# An antibody Fv against a Gemmata HTH_17 protein

The starting design was an antibody Fv, modelled with loops from both chains resting against an HTH_17 DNA-binding protein from Gemmata, or possibly one domain of it. All structures and binding outcomes here were computed, and none was measured.

Starting design: VH: EVQLQQSGAEVVRSGASVKLSCTASGFTISGGAVHWVKQRPEKGLEWIGWILGVDTTNYVPKFQGKATMTADTSSNTAYLQLSSLTSEDTAVYYCNAAVAYGGGYYDYWGQGTLVTVSA VL: DIVMTQSQKFMSTSVGDRVSITCKASQNVGTNVAWYQQKPGQSPKLMIYSASNRYTGVPDRFTGSGSGTDFTLTISNMQSEDLADYFCQQQYSEPLTFGAGTKLELK

Target: MLTVTEAAEHACVSESLVYAWCADGTLPHTRMGRKGKRGTIRIAVEALDGVLSAFKVGARRSCSEHSENHRKDP

This is the structural model for those sequences.
Amino acid sequence: MLTVTEAAEHACVSESLVYAWCADGTLPHTRMGRKGKRGTIRIAVEALDGVLSAFKVGARRSCSEHSENHRKDP
Amino acid sequence: EVQLQQSGAEVVRSGASVKLSCTASGFTISGGAVHWVKQRPEKGLEWIGWILGVDTTNYVPKFQGKATMTADTSSNTAYLQLSSLTSEDTAVYYCNAAVAYGGGYYDYWGQGTLVTVSA
Amino acid sequence: DIVMTQSQKFMSTSVGDRVSITCKASQNVGTNVAWYQQKPGQSPKLMIYSASNRYTGVPDRFTGSGSGTDFTLTISNMQSEDLADYFCQQQYSEPLTFGAGTKLELK
Repeated sequence: MLTVTEAAEHACVSESLVYAWCADGTLPHTRMGRKGKRGTIRIAVEALDGVLSAFKVGARRSCSEHSENHRKDP
Repeated sequence: EVQLQQSGAEVVRSGASVKLSCTASGFTISGGAVHWVKQRPEKGLEWIGWILGVDTTNYVPKFQGKATMTADTSSNTAYLQLSSLTSEDTAVYYCNAAVAYGGGYYDYWGQGTLVTVSA
Repeated sequence: DIVMTQSQKFMSTSVGDRVSITCKASQNVGTNVAWYQQKPGQSPKLMIYSASNRYTGVPDRFTGSGSGTDFTLTISNMQSEDLADYFCQQQYSEPLTFGAGTKLELK
């Protein structure tokens, strides 16, 4: 299971975009924590890869494949 | 109900720029990737790149500096700007939304925008 | 870049025929291939994804097959509305490349 930070790194996208996908139902996820508290988000790698495949962003995509990618690591 | 509506045909001078739009209705473009595809007669289909959300982009190297993809989630619209136009840029440009939500996968195409570059 | 080769640019066919359109990848792409139909004056329309899955609304007479480097789109019992250009696209590695297309024509 990935954290939001790890999912963003895996997908080469911002954490903000990962949170948006979780909030709008695009990306299946689990909230972990106690009942009545805002839990942390956990994402299965398989769910993330399935969504990226559906987006047609390449099955072997990585963060540094082509010059001038706008997604950047900090 | 569900559609991608692209902006109208453009006739533009060599050296100028043009900005094409692609507006979604019936779904939200942020729930997927918007791809841009160039088609010239006898040259087939050429993939330009994709945009995720508003600022995450990937371009084919030959389109770096030529094409700029942006999106505006409030208007549910993706944009393709083409700069320093030459006759090689005369083509039909398609937007294509590859969307995942509700457990389903959806593939939508705009109707295409003809860009004609004049001398 | 992965080159997708459709060796037949044109194919002559008749209503009722079984037609097979081929596409060869320059390297192994697994099952990461889509097929599109395009009619004159229209945008491309997804027919097959992941080599063999029919997209929603695509008739049963369209079948995709293959893996690795060799892919086939088969139309059984060809209909007049199936006359179009057909393109394969690999979705394994960016840039996402298309074949040059195969145009089905009536005999």

Numbering runs sequentially along each chain, with no antibody scheme applied. In the starting model, target K56 sat between the two antibody chains. It formed a salt bridge with heavy-chain D107 and hydrogen bonds with heavy-chain N96 and light-chain Y36, while heavy-chain H35 and A98 and light-chain Q91 and L96 enclosed it. Next door, target F55 lay against heavy-chain A33, L52, A98 and A100, its backbone hydrogen-bonded to heavy-chain H35.

Farther out, heavy-chain S30 and L52 met target W21, heavy-chain Y105 covered target A54, and heavy-chain W50 leaned on target V57 and R61. Light-chain Q91 and Y92 paired their backbones with the target's around A59 and R60.

1. The first candidate combined heavy-chain D55Q and N58G with light-chain L96N, and the calculation strongly disfavored it. Neither heavy-chain position had held a steady contact, but light-chain L96 had flanked target K56. Putting a polar amide in place of that hydrocarbon may have disturbed the lysine's surroundings, although no reliable pose emerged to show it.

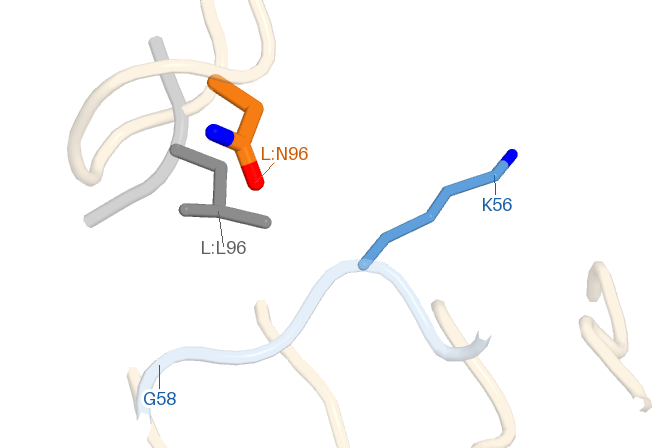
Light-chain L96N is shown near target K56 and G58, with the old side chain gray, the new one orange and target residues blue. The close-ups each come from a single predicted structure, whose polar contacts are dashed; some don't hold up in repeat predictions, and the text doesn't count them.

2. Heavy-chain L52I and Y59L, together with light-chain Y92W, left the prediction about level, so the parent sequence stayed. Heavy-chain I52 kept target W21 and traded F55 for L17, while heavy-chain position 59 remained out of contact. The light-chain tryptophan preserved the backbone bonds to target A59 and R60 and lay against both, suggesting that another aromatic ring could serve there. Light-chain L96 slipped off target K56.

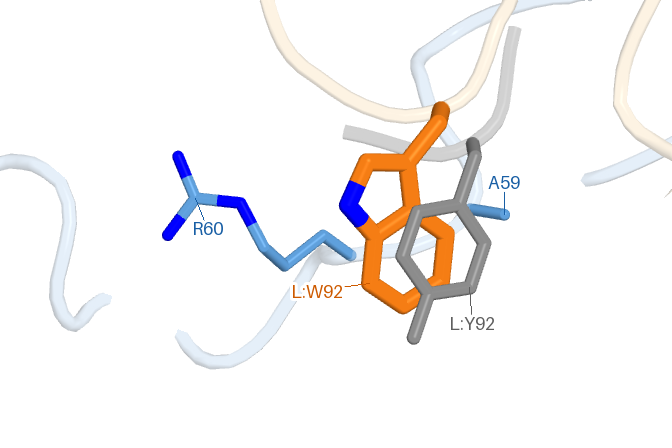
Light-chain Y92W appears beside target A59 and R60.

3. Next came heavy-chain A33V with light-chain Q91S and E94D, a set the calculation disfavored. The complex could not be placed with confidence. Valine may have crowded target F55 where alanine had fitted, and serine was perhaps too short to replace glutamine alongside target K56. Light-chain E94 had only grazed the target.

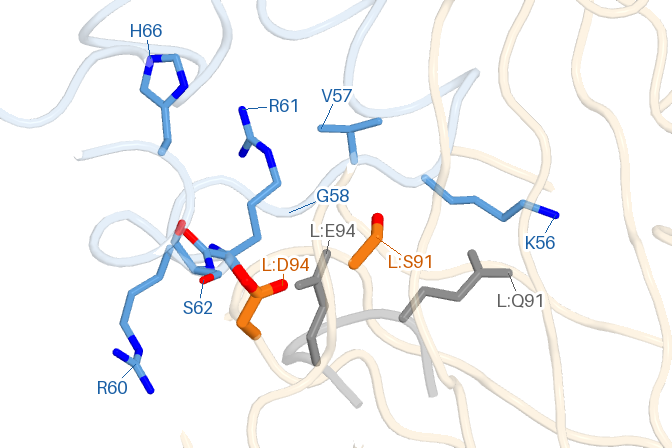
Light-chain E94D and Q91S are drawn with target residues including K56, V57, G58 and R61.

4. Heavy-chain Y59H, Y105G and D107F were heavily disfavored, and gave no dependable pose. Glycine removed the ring that had covered target A54, and phenylalanine removed the negative charge paired with target K56. An enclosed lysine generally needs polar partners to repay the water it gives up, so the missing salt bridge was a plausible cause.

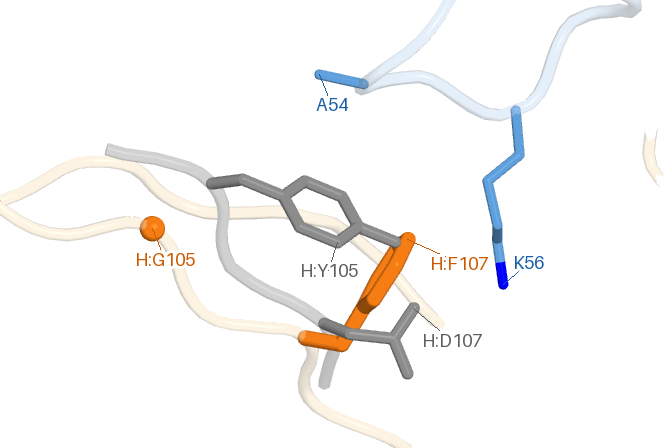
Heavy-chain Y105G and D107F are laid onto the parent's pose beside target A54 and K56.

5. With light-chain Q91E, E94P and L96F, the candidate fell far behind the parent sequence. Light-chain Q91 and L96 had both bordered target K56. An added acid might seem to suit a lysine, but this one already had a charged partner. The phenyl ring may also have lacked room, or proline may have bent the loop; the model was too uncertain to decide.

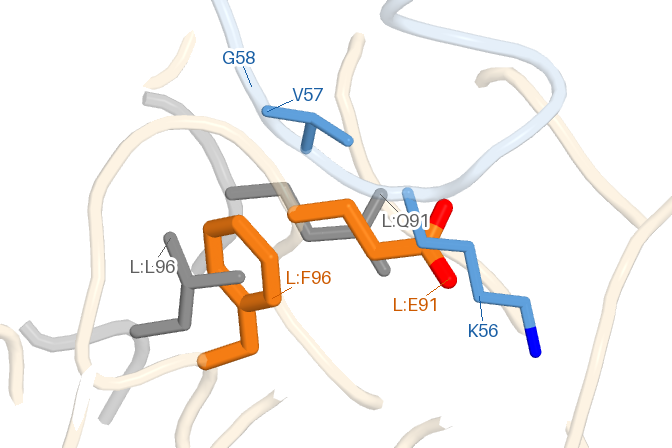
Light-chain Q91E and L96F are seen with target K56, V57 and G58.

6. Heavy-chain L52F was paired with light-chain Q91R, and the calculation disfavored the pair by a wide margin. No convincing arrangement was found. Judging from the old contacts, arginine would have brought positive charge close to target K56, while phenylalanine would have needed more space than leucine against target W21 and F55.

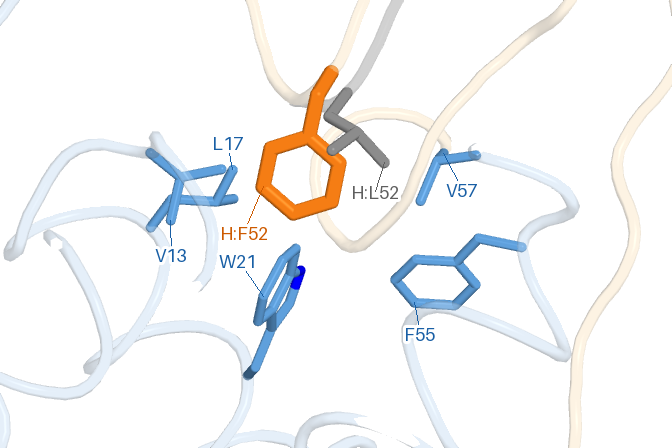
Heavy-chain L52F is overlaid on the parent's pose among target L17, W21, F55 and V57.

7. A candidate carrying heavy-chain G32V, A33M and Y105F was strongly disfavored. Heavy-chain G32 had brushed target F55 and heavy-chain A33 had rested against it, so enlarging both may have squeezed out the ring. That reading agreed with the earlier valine at position 33, but the pose was unresolved, and loss of the tyrosine hydroxyl could have contributed.

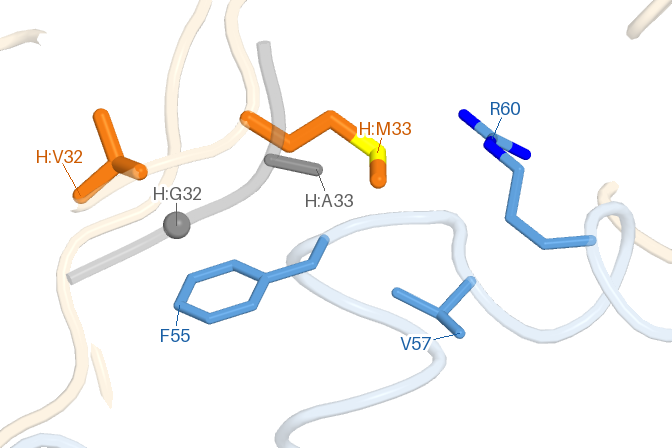
Heavy-chain A33M and G32V appear with target F55, V57 and R60.

8. Heavy-chain T56F, G102Y and D107I fared far worse than the parent sequence, with no trustworthy pose. The aromatic rings replaced small residues that had only skimmed the target, the first near C12, V13 and L17 and the second near G25. Isoleucine again deprived target K56 of its salt bridge, the likeliest explanation, though the added bulk could not be excluded.

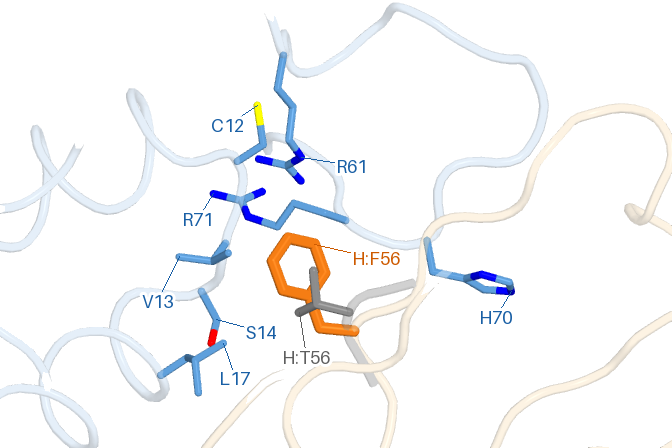
Heavy-chain T56F is superimposed on the parent's pose near target C12, V13, S14 and L17.

9. Heavy-chain A98G and light-chain S93Q were favored by the calculation, and this candidate became the parent sequence. Alanine had pressed against target F55 and K56, whereas glycine only brushed target A54 and F55. Elsewhere, heavy-chain G103 gained a backbone hydrogen bond with target T26, and light-chain E94 settled against target R61. Removing a methyl group may have let the heavy-chain CDR3 loop sit more comfortably. Light-chain position 93 made no steady contact before or after, but its share was not tested separately.

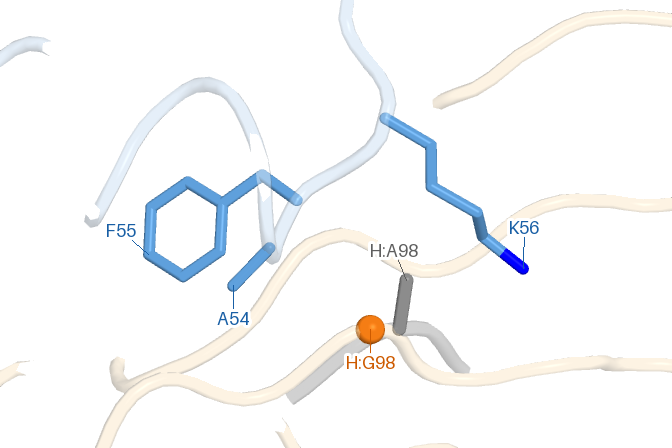
Heavy-chain A98G is shown next to target A54, F55 and K56.

10. Heavy-chain G31N, the heavy-chain reversal G98A and light-chain Y92G came next, and were disfavored. The asparagine made new hydrogen bonds to target W21 and D24, and alanine recovered its old packing. However, light-chain G92 lost the tyrosine's hold on target A59 and R60. The backbone bonds from light-chain Q91 and heavy-chain G103 also vanished, and heavy-chain A100 left target F55. Those losses apparently outweighed the new polar contacts.

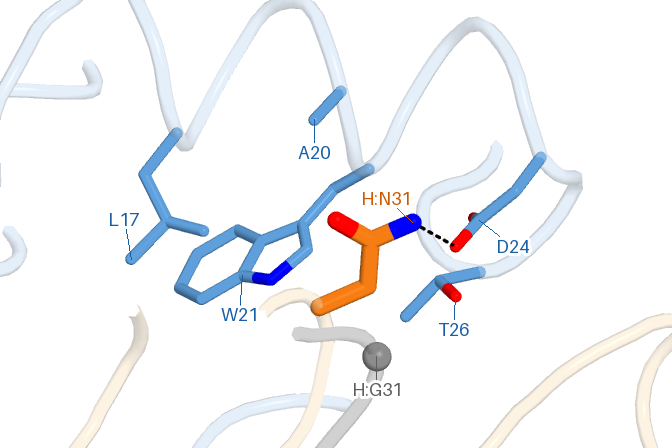
Heavy-chain G31N is drawn with target W21, D24 and T26.

11. Heavy-chain Y105D joined light-chain Y92A and L96K, and the calculation came down heavily against them. The mutations stripped away rings that had lain on target S53, A54 and R60, and put a lysine where leucine had touched target K56. Repulsion between like charges was a reasonable suspicion, though there was no firm structure to check it against.

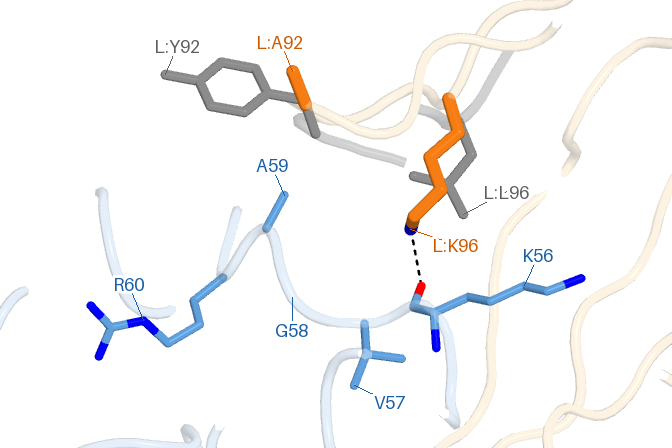
Light-chain L96K and Y92A appear along the target stretch from K56 to R60.

12. Heavy-chain H35D, L52I and D107F were sharply disfavored, leaving the binding geometry uncertain. The isoleucine had been tolerated in candidate 2, which pointed toward the other mutations. These removed the histidine bonded to the backbone of target F55 and the aspartate paired with target K56. A new acid at heavy-chain position 35 evidently did not compensate.

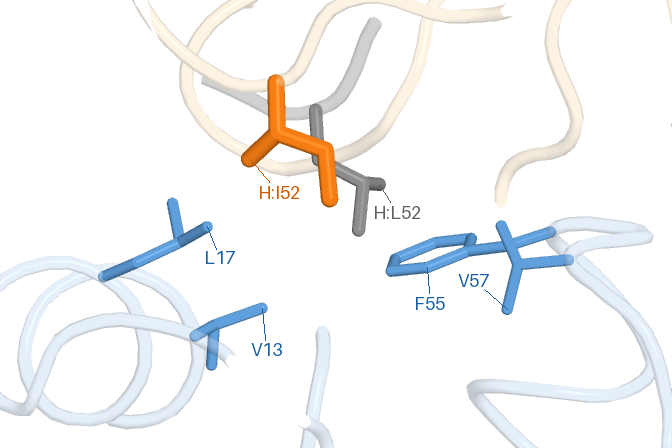
Heavy-chain L52I is laid onto the parent's pose with target V13, L17, F55 and V57.

13. The next candidate carried heavy-chain V54D, G102A and Y105R; the calculation favored it, and it replaced the parent sequence. Where valine had made no steady contact, aspartate hydrogen-bonded to the backbone and side chain of target S14 and lay against target L17. Arginine kept the packing on target A54 and added hydrogen bonds to the backbone and side chain of target S53. Heavy-chain A102 retained the backbone bond to target G25, which heavy-chain Y101 now touched as well. Heavy-chain G103 lost its bond to target T26, and light-chain L96 drew away from target K56. Giving the target's serines polar partners probably helped, though no single mutation could be credited.

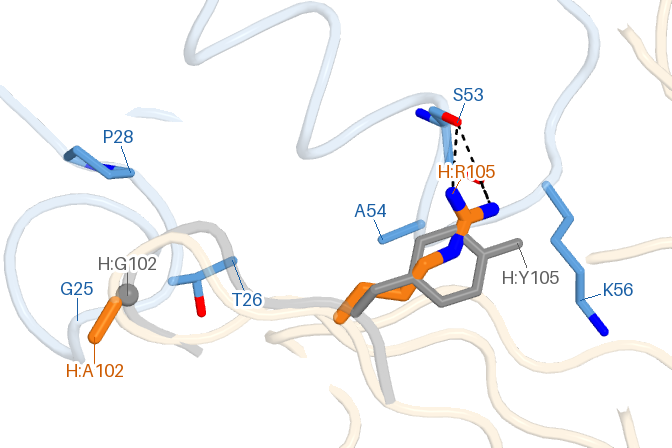
Heavy-chain Y105R and G102A are shown with target G25, T26, S53 and A54.

14. Heavy-chain G31Q, V99F and R105L were strongly disfavored against the new parent sequence. Leucine could not supply the arginine's hydrogen bonds to target S53, and the other mutations enlarged residues at the edge of target F55. Lost bonding or crowding might have been responsible, but the model settled on no clear pose.

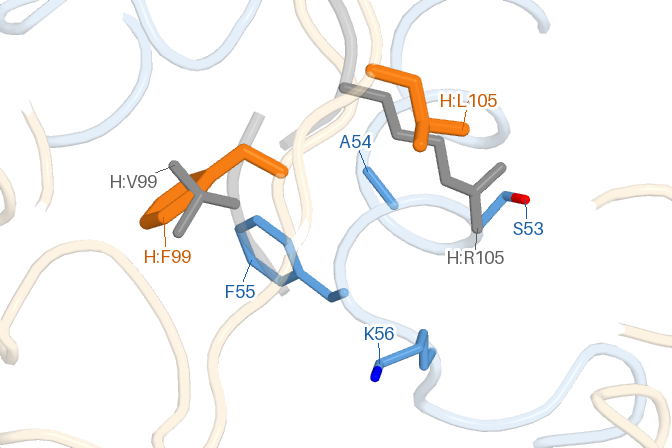
Heavy-chain R105L and V99F are overlaid on the parent's pose beside target S53, A54, F55 and K56.

15. For heavy-chain A100I and Y101F, the calculation predicted a large setback. Alanine had fitted against target V51 and F55; isoleucine reached target T26, V51 and A54 but no longer F55. Phenylalanine lost the tyrosine's contact with target G25, and heavy-chain A102 lost its backbone bond there. Heavy-chain L52 also left target F55, and light-chain E94 stopped packing against target R61. The branched side chain may have shifted the loop, although the missing hydroxyl might also have mattered.

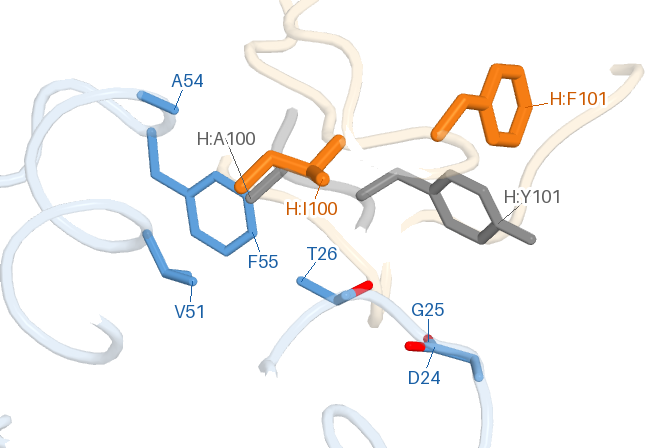
Heavy-chain A100I and Y101F are seen among target G25, T26, V51, A54 and F55.

16. Heavy-chain D54T and Y101P, with light-chain Y92G, were disfavored by a wide margin. Threonine kept none of the aspartate's bonds to target S14, and proline only skimmed target G25 and T26. As in candidate 10, the light-chain glycine came with a loss of backbone pairing at target A59 and R60, suggesting that the aromatic residue had steadied that loop. The salt bridge from light-chain E94 to target R61 disappeared too, as did the bond from heavy-chain S30 to target W21.

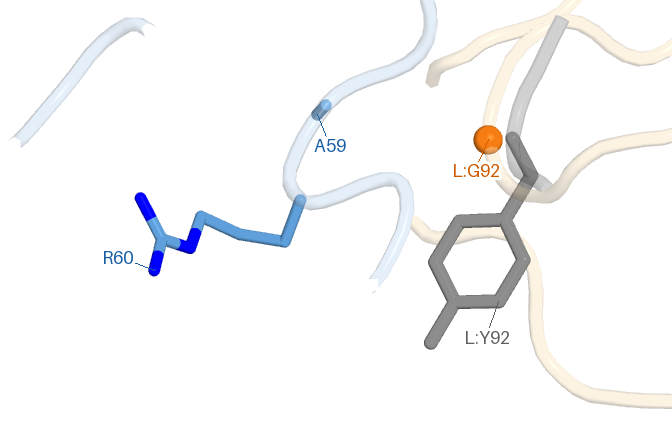
Light-chain Y92G is drawn beside target A59 and R60.

17. Heavy-chain A102P with light-chain N32R and Y92W was neither favored nor disfavored, and the parent sequence was retained. Proline, which has no backbone amide hydrogen, lost the bond to target G25, and heavy-chain L52 came off target F55. In exchange, arginine reached target S53 and A59 and bonded to the backbone of target V57, while light-chain E94 bonded to that of target G58. Tryptophan again preserved the backbone pairing. Gains and losses seemed to cancel.

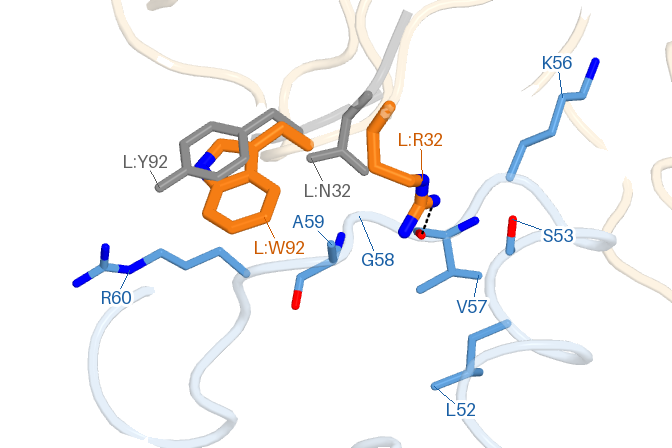
Light-chain Y92W and N32R appear with target S53, V57, A59 and R60.

18. Heavy-chain D54V and G98V were combined with light-chain Q93S, and the calculation strongly disfavored the result. The first mutation withdrew the partner of target S14, and the third reverted a residue with no steady contact. The second put a branched side chain close to target F55 and K56, where space was probably tight. Without a reliable pose, these effects could not be separated.

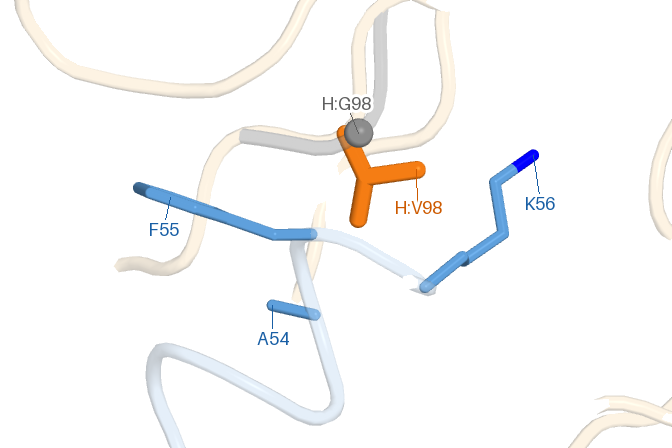
Heavy-chain G98V is superimposed on the parent's pose next to target A54, F55 and K56.

The best design overall was candidate 13, carrying heavy-chain V54D, A98G, G102A and Y105R and light-chain S93Q. The calculation favored it strongly over the start, with moderate confidence in the predicted interface.

Final design: VH: EVQLQQSGAEVVRSGASVKLSCTASGFTISGGAVHWVKQRPEKGLEWIGWILGDDTTNYVPKFQGKATMTADTSSNTAYLQLSSLTSEDTAVYYCNAGVAYAGGRYDYWGQGTLVTVSA VL: DIVMTQSQKFMSTSVGDRVSITCKASQNVGTNVAWYQQKPGQSPKLMIYSASNRYTGVPDRFTGSGSGTDFTLTISNMQSEDLADYFCQQQYQEPLTFGAGTKLELK

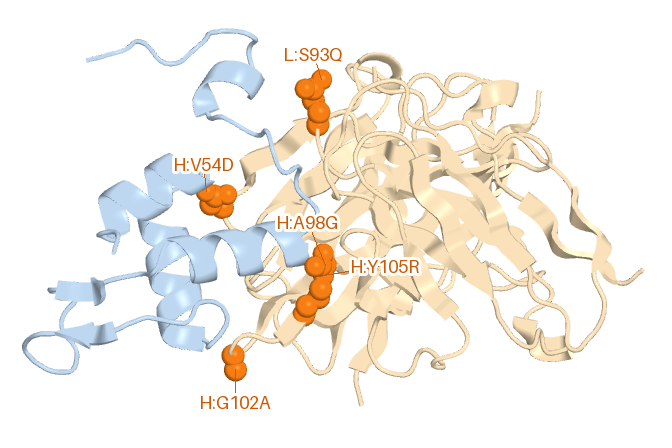
The whole final complex is shown with the target pale blue, the binder pale orange and the side chains that differ from the start as orange spheres.

So what did this target want from a binder? Because mutations always came in groups, the preferences at single positions remain inferences. The predictions favored a polar pocket for target K56, with an acid at heavy-chain 107, supported by heavy-chain H35 and N96 and light-chain Y36 and Q91. Around target F55 they favored small side chains, namely alanine at heavy-chain 33 and 100 and glycine at heavy-chain 98, with leucine or isoleucine nearby at heavy-chain 52.

At the rim, they favored aspartate at heavy-chain 54 for target S14 and arginine at heavy-chain 105 for target S53. Tyrosine or tryptophan at light-chain 92 maintained the pairing with target A59 and R60, while heavy-chain W50 and light-chain E94 held target R61. The changes to avoid, by these predictions, were a hydrophobic replacement for heavy-chain D107, positive charge beside target K56, extra bulk around target F55, and loss of the ring at light-chain 92.